Student: What is the target?

Tutor: Bacterial RuvC, an endonuclease that resolves Holliday junctions in DNA. The site pairs a helix, mixing charged and hydrophobic side chains, with neighboring strands.

Student: Here is the target sequence: MIILGFDPGLTNTGYAVLKKELNQISLIESGLVKPKKGKALSARLFTIFSETSKLIEIFSPNLIVVENVFYGKNVQSAIKLGQAKASIMLSAEKYNIDLVDYSPREIKQSIVGNGSASKEQVAFMVKKIFKLKDEALKSTDVSDAIAVAWCGANRKIK
And the starting nanobody: QVQLVESGGGLVQAGGSLRLSCAASGNIYKRYVMGWYRQTPGSQRELVATIYNGDTNSAGNTNYVDSVKGRFTISGDNAKNTVYLQMSSLKPEDTAVYYCNLKEWEPGPITLYNYWGQGTQVTVSS

Computed backbone of the complex, before any changes:
């Protein structure tokens, strides 16, 4: 089973590809989608849609997992993140791939055992689970995307 | 430019075995996925198995469609740029044209290059 996880963002959208086989979860690939700074919102959303579509073509996932948008103090940022998530949802629909989402709290609970965990605690657990060297995770957006995919790999049984 | 040459197809009785080979030639980038697809007349190409060769620290770089798990094994020989599909316990429904595929990409922005072989016929008689 191939799982493609996304941490949506207009500056960086993190992605991770996991393989789940019976009792084992392996990290196949991870990275960032980086829309160009200074481009209009629509152009940045199209970049997210286009590059996530290419990732689906490359890895042929059985499941796409996306971090859901948390409404905090800044409604405009929440709307823009929701639009980034929608671009990923459109790419999943284009290829008829099942999609699930989880809240930040659910993701943190799944990988750390604490729904209020810090990004550093998430990164630490990702490194430990996949036996990654410190330099292997180039940003917390990548470790967040791996955690998103991990959550889907462990909670897909619905 | 990458070229893919398949071999090893043929006629086999149900329960038999075949080994497909796919030799890749040309300049291949660092990040690629190779695999086998199959197609019957009137249907789209179906993924059979993939082998991932990317920047990863994890074991288990192969994936299979459920219908072939435990019967087919994909493997690679990086020194020869060759991928194999060992097919065992073959069934009549495995009859198809089998295609080798190579997808390579570069990150940021993602640029995808997609290559196909000409196909090799596998026929499984009952």
């Amino acid at each position: 089973m191939i799982i493609l996880g996304f941490d949506p963002g207009l500056t960086n959208t993190g992605y991770a590809v996991l393989k789940k086989e019976l009792n084992q979860i392996s990290l196949i690939e991870s990275g960032l989608v980086k829309p160009k700074k200074g481009k209009a919102l629509s152009a940045r959303l199209f970049t997210i849609f286009s590059e996530t579509s290419k990732l689906i073509e490359i890895f042929s996932p059985n499941l796409i997992v996306v971090e859901n948008v948390f409404y905090g103090k800044n409604v405009q940022s929440a709307i823009k993140l929701g639009q980034a998530k929608a671009s990923i949802m459109l790419s999943a629909e284009k290829y008829n791939i099942d999609l699930v989402d989880y809240s930040p709290r659910e993701i943190k609970q799944s990988i750390v055992g604490n729904g209020s965990a810090s990004k550093e605690q998430v990164a630490f657990m990702v490194k430990k689970i996949f036996k990654l060297k410190d330099e292997a995770l180039k940003s917390t957006d990548v470790s967040d995307a791996i955690a998103v995919a991990w959550c889907g790999a462990n909670r897909k049984i619905k | 430019q990458v070229q893919l040459v398949e071999s090893g197809g043929g006629l086999v009785q149900a329960g038999g075995s075949l080994r497909l080979s796919c030799a890749a030639s040309g300049n291949i980038y660092k990040r690629y996925v190779m695999g086998w697809y199959r197609q019957t007349p009137g249907s789209q190409r179906e993924l059979v198995a993939t082998i991932y060769n990317g920047d990863t620290n994890s074991a288990g770089n192969t994936n299979y469609v459920d219908s072939v798990k435990g019967r087919f094994t994909i493997s690679g020989d990086n020194a020869k740029n060759t991928v194999y599909l060992q097919m065992s316990s073959l069934k009549p429904e495995d009859t198809a044209v089998y295609y080798c595929n190579l997808k390579e990409w570069e990150p940021g922005p993602i640029t995808l290059y997609n290559y196909w072989g000409q196909g090799t016929q596998v026929t499984v008689s009952s």
How are they judged?

Tutor: Nothing is measured in a lab: the structures come from a prediction model, whose assessment of the interface decides every outcome. Each step mutates the running best. Nanobody numbering simply follows the chain.

Student: Which way is affinity predicted to shift with W105L and L112M, both in CDR3?

Tutor: Sharply downward. In the starting design, W105 rests on target I58 and F59, and L112 on I58. The variant has no reliable pose. Leucine may cover that hydrophobic patch less well than tryptophan, but the two mutations cannot be separated.

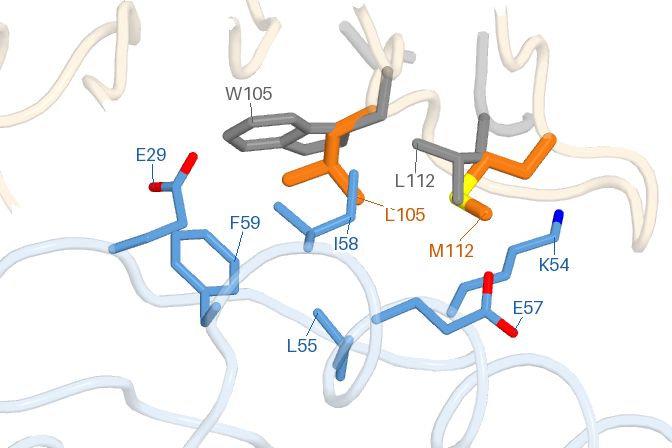
W105L and L112M near target I58 and F59, with old side chains gray, new ones orange and target residues blue. Each close-up shows one of several predicted models, with close polar atoms joined by dashes; the text counts only contacts that most of the models share.

Student: True or false: R31Y, in CDR1, would favor binding.

Tutor: False; it is predicted to disfavor binding. R31 forms a salt bridge with target E29, whereas the uncharged tyrosine finds no lasting partner. Losing that charge pair probably explains the drop.

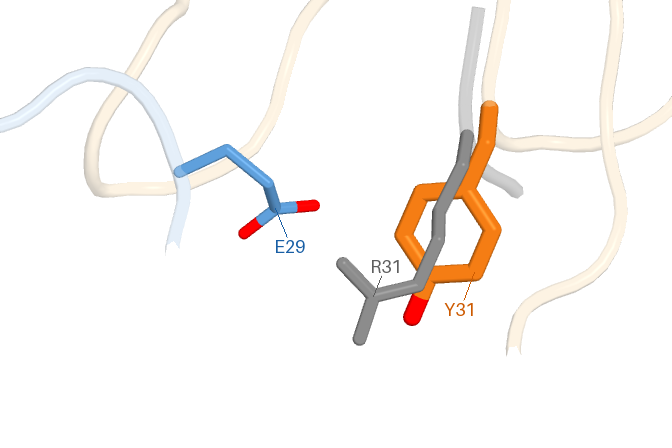
R31Y beside target E29.

Student: What is the net effect of D55N, in CDR2?

Tutor: A predicted gain, so it becomes the running best. Both side chains only graze target I28 and E29, but removing a negative charge near E29 may ease repulsion. Binder Y52 also moves its hydrogen bond from the target's F59 backbone to E29, and binder N61 settles against I28.

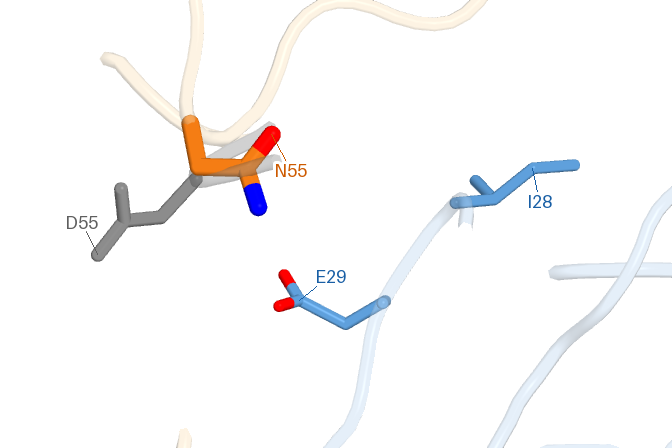
D55N near target I28 and E29.

Student: Is binding worse or better with P109K, in CDR3?

Tutor: Much worse, by prediction. The proline just brushes target E51, and lysine makes no stable contact despite its complementary charge. Binder N55 and N61 gain contacts, but Y52 and W105 lose theirs with target E29, and N63 leaves target I2. Perhaps the proline helps shape the loop.

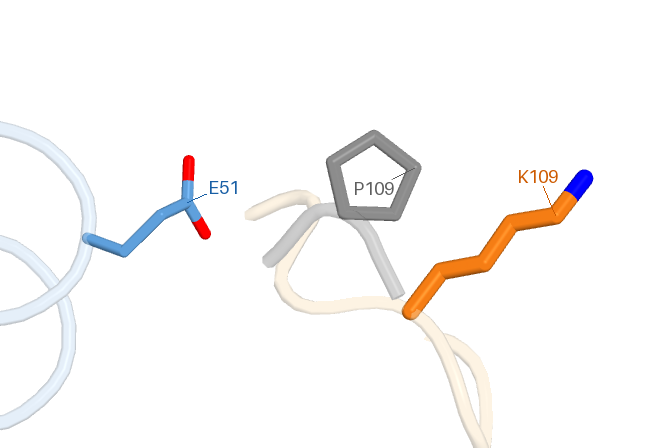
P109K near target E51.

Student: Does R31Y with P109A represent an improvement?

Tutor: No, a large predicted regression, with no dependable pose. It removes both the arginine that pairs with target E29 and the proline near E51. R31Y is already unfavorable alone, so the alanine's share is unclear.

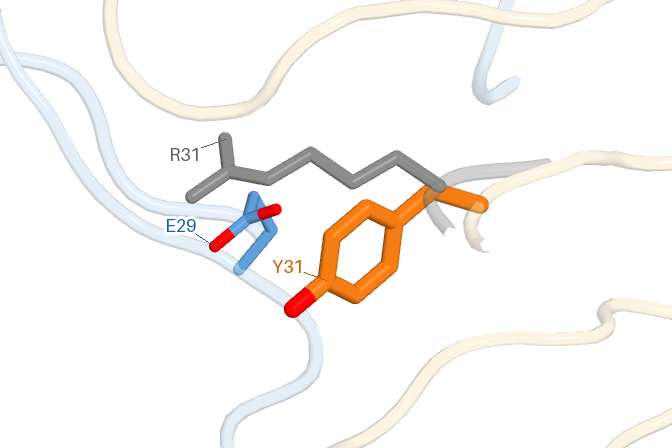
R31Y, from the double mutant, near target E29.

Student: Is binding gained or reduced with K103Q, in CDR3?

Tutor: The prediction is greatly reduced binding. K103 lies against target E57, and with glutamine the model cannot place the nanobody confidently. A positive charge beside that glutamate may matter, even without a modelled salt bridge.

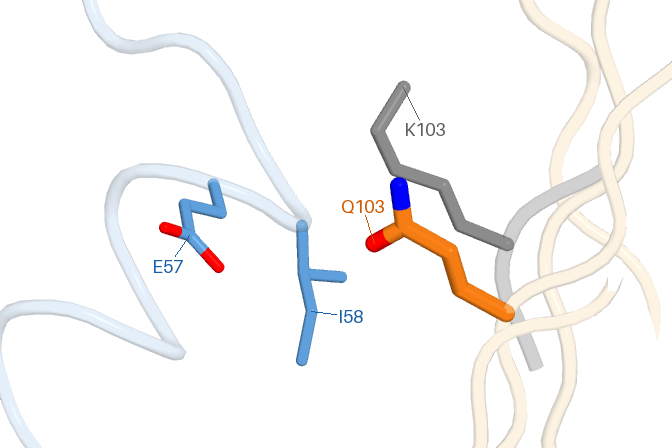
K103Q by target E57 and I58.

Student: Which way does affinity move with V33N in CDR1 plus W105R?

Tutor: It likely falls steeply. Binder V33 skims target I58, while W105 now lies across E29, I58 and F59. No convincing pose remains. Polar replacements plausibly suit this largely hydrophobic patch poorly, though either could be responsible.

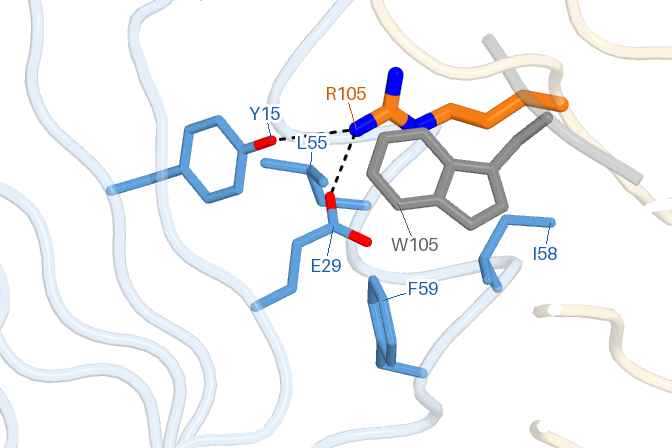
W105R, from the double mutant, near target E29, I58 and F59.

Student: True or false: Y52E, in CDR2, would favor binding.

Tutor: False; it is expected to disfavor binding strongly. Y52 nestles against target I28 and F59 and hydrogen-bonds to E29. The variant's placement is uncertain, but glutamate would remove the ring and bring like charges together.

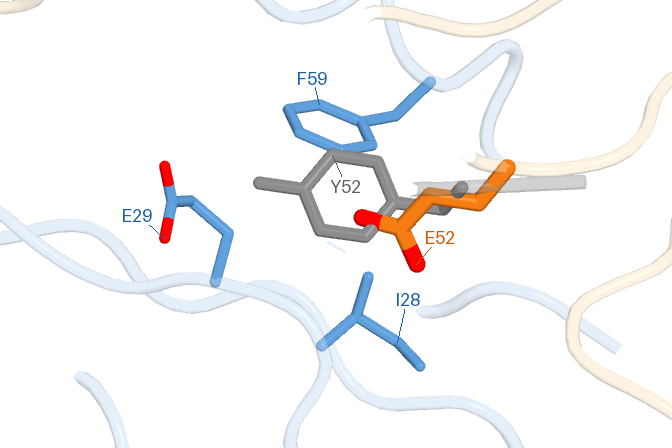
Y52E among target I28, E29 and F59.

Student: What net effect does L112A have?

Tutor: Essentially none is predicted, so the running best stays. Leucine touches target E57 and I58; alanine keeps only I58, while binder V33 picks up F59. The leucine's extra bulk apparently contributes little.

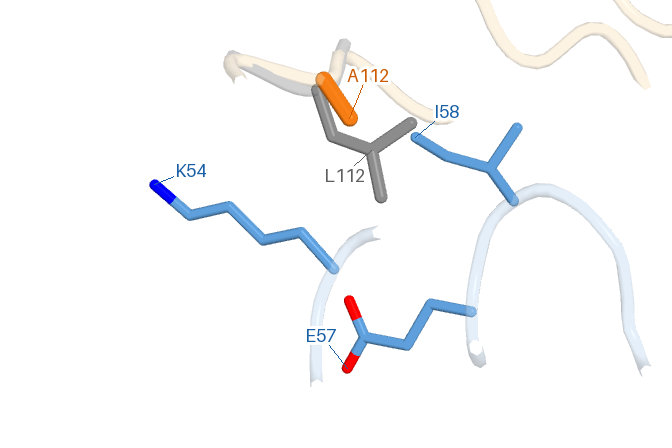
L112A near target K54, E57 and I58.

Student: Is binding worse or better with L112Y?

Tutor: Better in the model, making this the running best. Tyrosine keeps leucine's contacts with target E57 and I58, reaches K54, and hydrogen-bonds to E57. A ring with a polar tip seems suited to this partly charged helix face. Binder V33 gains target F59, while R31 loses its bridge to E29, so that bridge appears dispensable here.

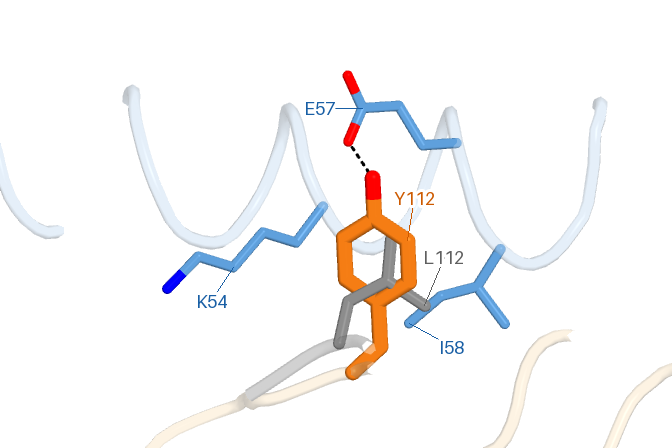
L112Y against target K54, E57 and I58.

Student: Is S58T in CDR2, together with Y112L, an improvement?

Tutor: No; predicted binding is about the same, and neither is kept. Binder S58 touches target I28, but threonine does not hold that contact. Leucine gives up target K54 and the E57 hydrogen bond, binder V33 leaves F59, and the R31 bridge returns. Given the previous step you might expect a loss; the contacts do not settle why none appears.

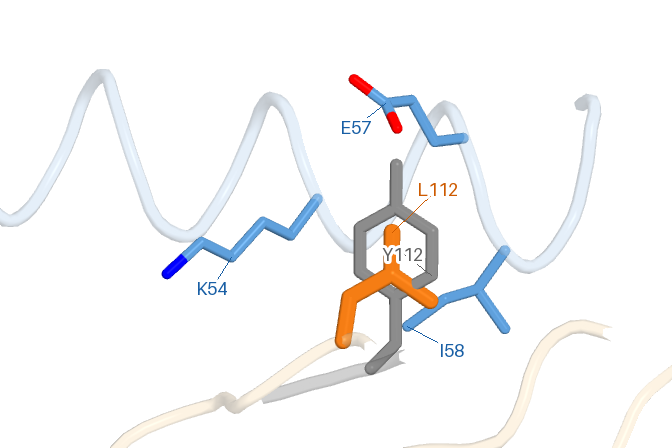
Y112L, from the double mutant, beside target K54, E57 and I58.

Student: Is binding gained or reduced with Y52K and Y112P?

Tutor: Heavily reduced, the model predicts, and it finds no trustworthy pose. In the running best, Y52 covers target I2, I28 and F59 and hydrogen-bonds to the F59 backbone, while Y112 lies along the helix. Both rings go, and proline could also distort CDR3, so the blame cannot be assigned.

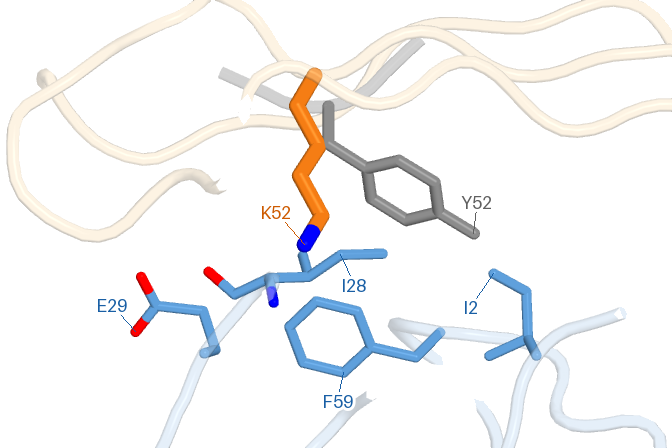
Y52K near target I2, I28, E29 and F59, with the variant laid onto the earlier design's pose.

Student: In which direction does I110P, in CDR3, shift affinity?

Tutor: Likely far downward. I110 fits against target Y15, E51, K54 and L55, with backbone hydrogen bonds to E51 and K54. Proline retains only a contact with E51. It lacks a backbone NH and restricts the loop, which probably costs both bonding and fit. Binder V33 and W105 also lose contacts, though the R31 bridge returns.

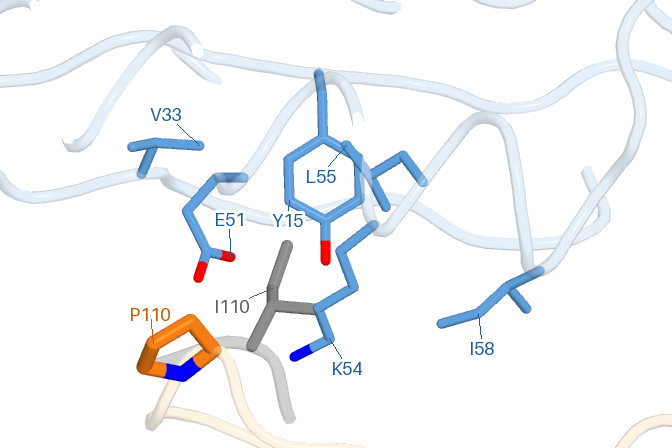
I110P near target Y15, E51, K54 and L55.

Student: True or false: K103R would favor binding.

Tutor: False; predicted binding weakens. Lysine lies against target E57 and I58. Arginine keeps I58 and hydrogen-bonds to both backbones and to S60, and binder R31 and K69 gain salt bridges. However, binder N63 leaves target I2 and I110 leaves Y15. The bulkier group may shift the fit, so extra polar bonds need not help.

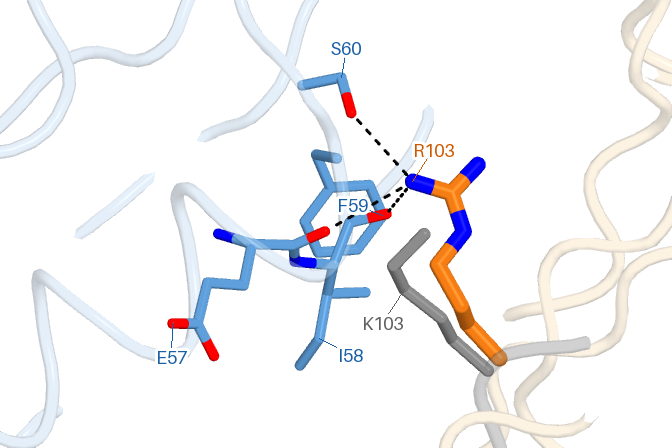
K103R by target E57, I58, F59 and S60.

Student: What is the net effect of Y52R with S58R?

Tutor: A large predicted loss, with no credible pose. Binder Y52 and S58 both contact target I28, and Y52 also covers I2 and F59. Long, charged side chains probably suit this nonpolar surface badly, though neither mutation is tested alone.

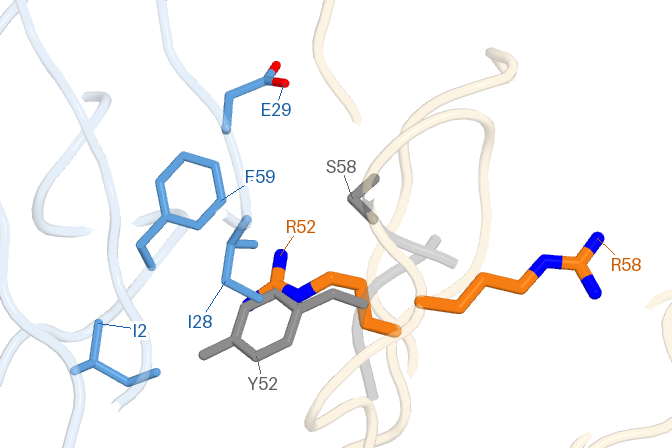
Y52R and S58R near target I2, I28, E29 and F59.

Student: Is binding worse or better with Y52F?

Tutor: Predicted to be worse. Phenylalanine still sits on target I2, I28 and F59, but cannot hydrogen-bond to the F59 backbone. Binder V33 loses F59 and I110 loses Y15, while the R31 bridge returns. The hydroxyl may help position the interface, although keeping the ring costs less than glutamate does.

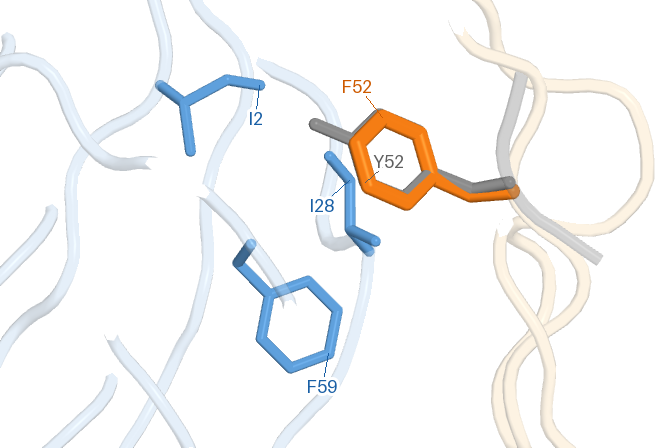
Y52F against target I2, I28 and F59.

Student: Does T56Y in CDR2, with G108N in CDR3, represent an improvement?

Tutor: Yes, a predicted improvement, and both are kept. T56 initially hydrogen-bonds to the target's L27 and I28 backbone, but in the running best neither it nor G108 holds a contact. Y56 spreads over target L27, I28, E29, S30 and L132 and hydrogen-bonds to S30. N108 merely grazes target L32 and K34, and binder S58 leaves I28. The contacts point toward the tyrosine, but no variant isolates it.

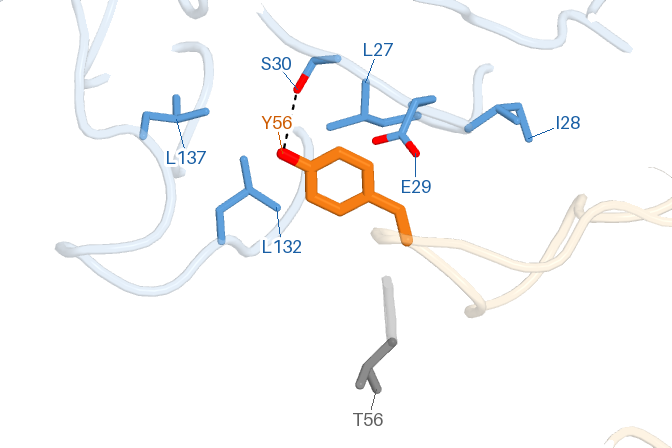
T56Y against target L27, I28, E29, S30 and L132, with the old binder laid onto the new pose.

Student: Which design is best overall?

Tutor: The one carrying D55N, T56Y, G108N and L112Y. Its predicted binding is far better than the start's, and its modelled interface is confident.
Its sequence is: QVQLVESGGGLVQAGGSLRLSCAASGNIYKRYVMGWYRQTPGSQRELVATIYNGNYNSAGNTNYVDSVKGRFTISGDNAKNTVYLQMSSLKPEDTAVYYCNLKEWEPNPITYYNYWGQGTQVTVSS

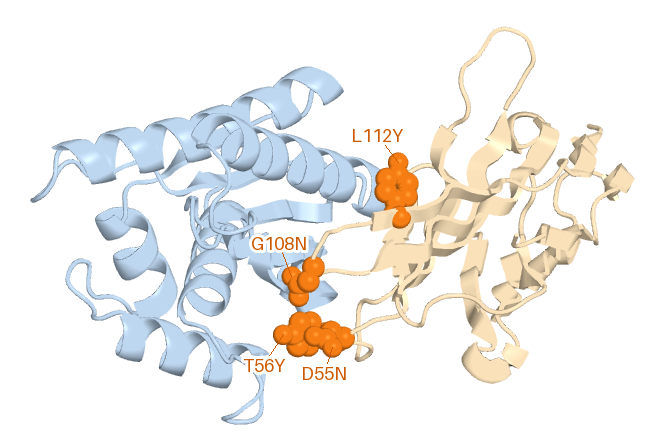
The final complex, with the target pale blue, the binder pale orange and side chains that differ from the start as orange spheres.

Student: So what does this target want from a binder?

Tutor: The predictions favor aromatic cover for its hydrophobic surface: binder Y52, hydroxyl included, on target I28 and F59, and probably W105 on I58 and F59, though W105 is only changed alongside other mutations. Along the helix, they favor I110, with its hydrophobic side chain and hydrogen-bonding backbone, and lysine at 103 beside target E57. Tyrosine at 112 improves on leucine in the direct comparison, although that position tolerates smaller residues.

Along the strand, they favor neutral asparagine over aspartate at binder 55, near target E29, and tyrosine at 56, at least when paired with N108. They disfavor charged residues at 52, glutamine or arginine at 103, proline at 110, lysine in place of P109, and tyrosine in place of R31.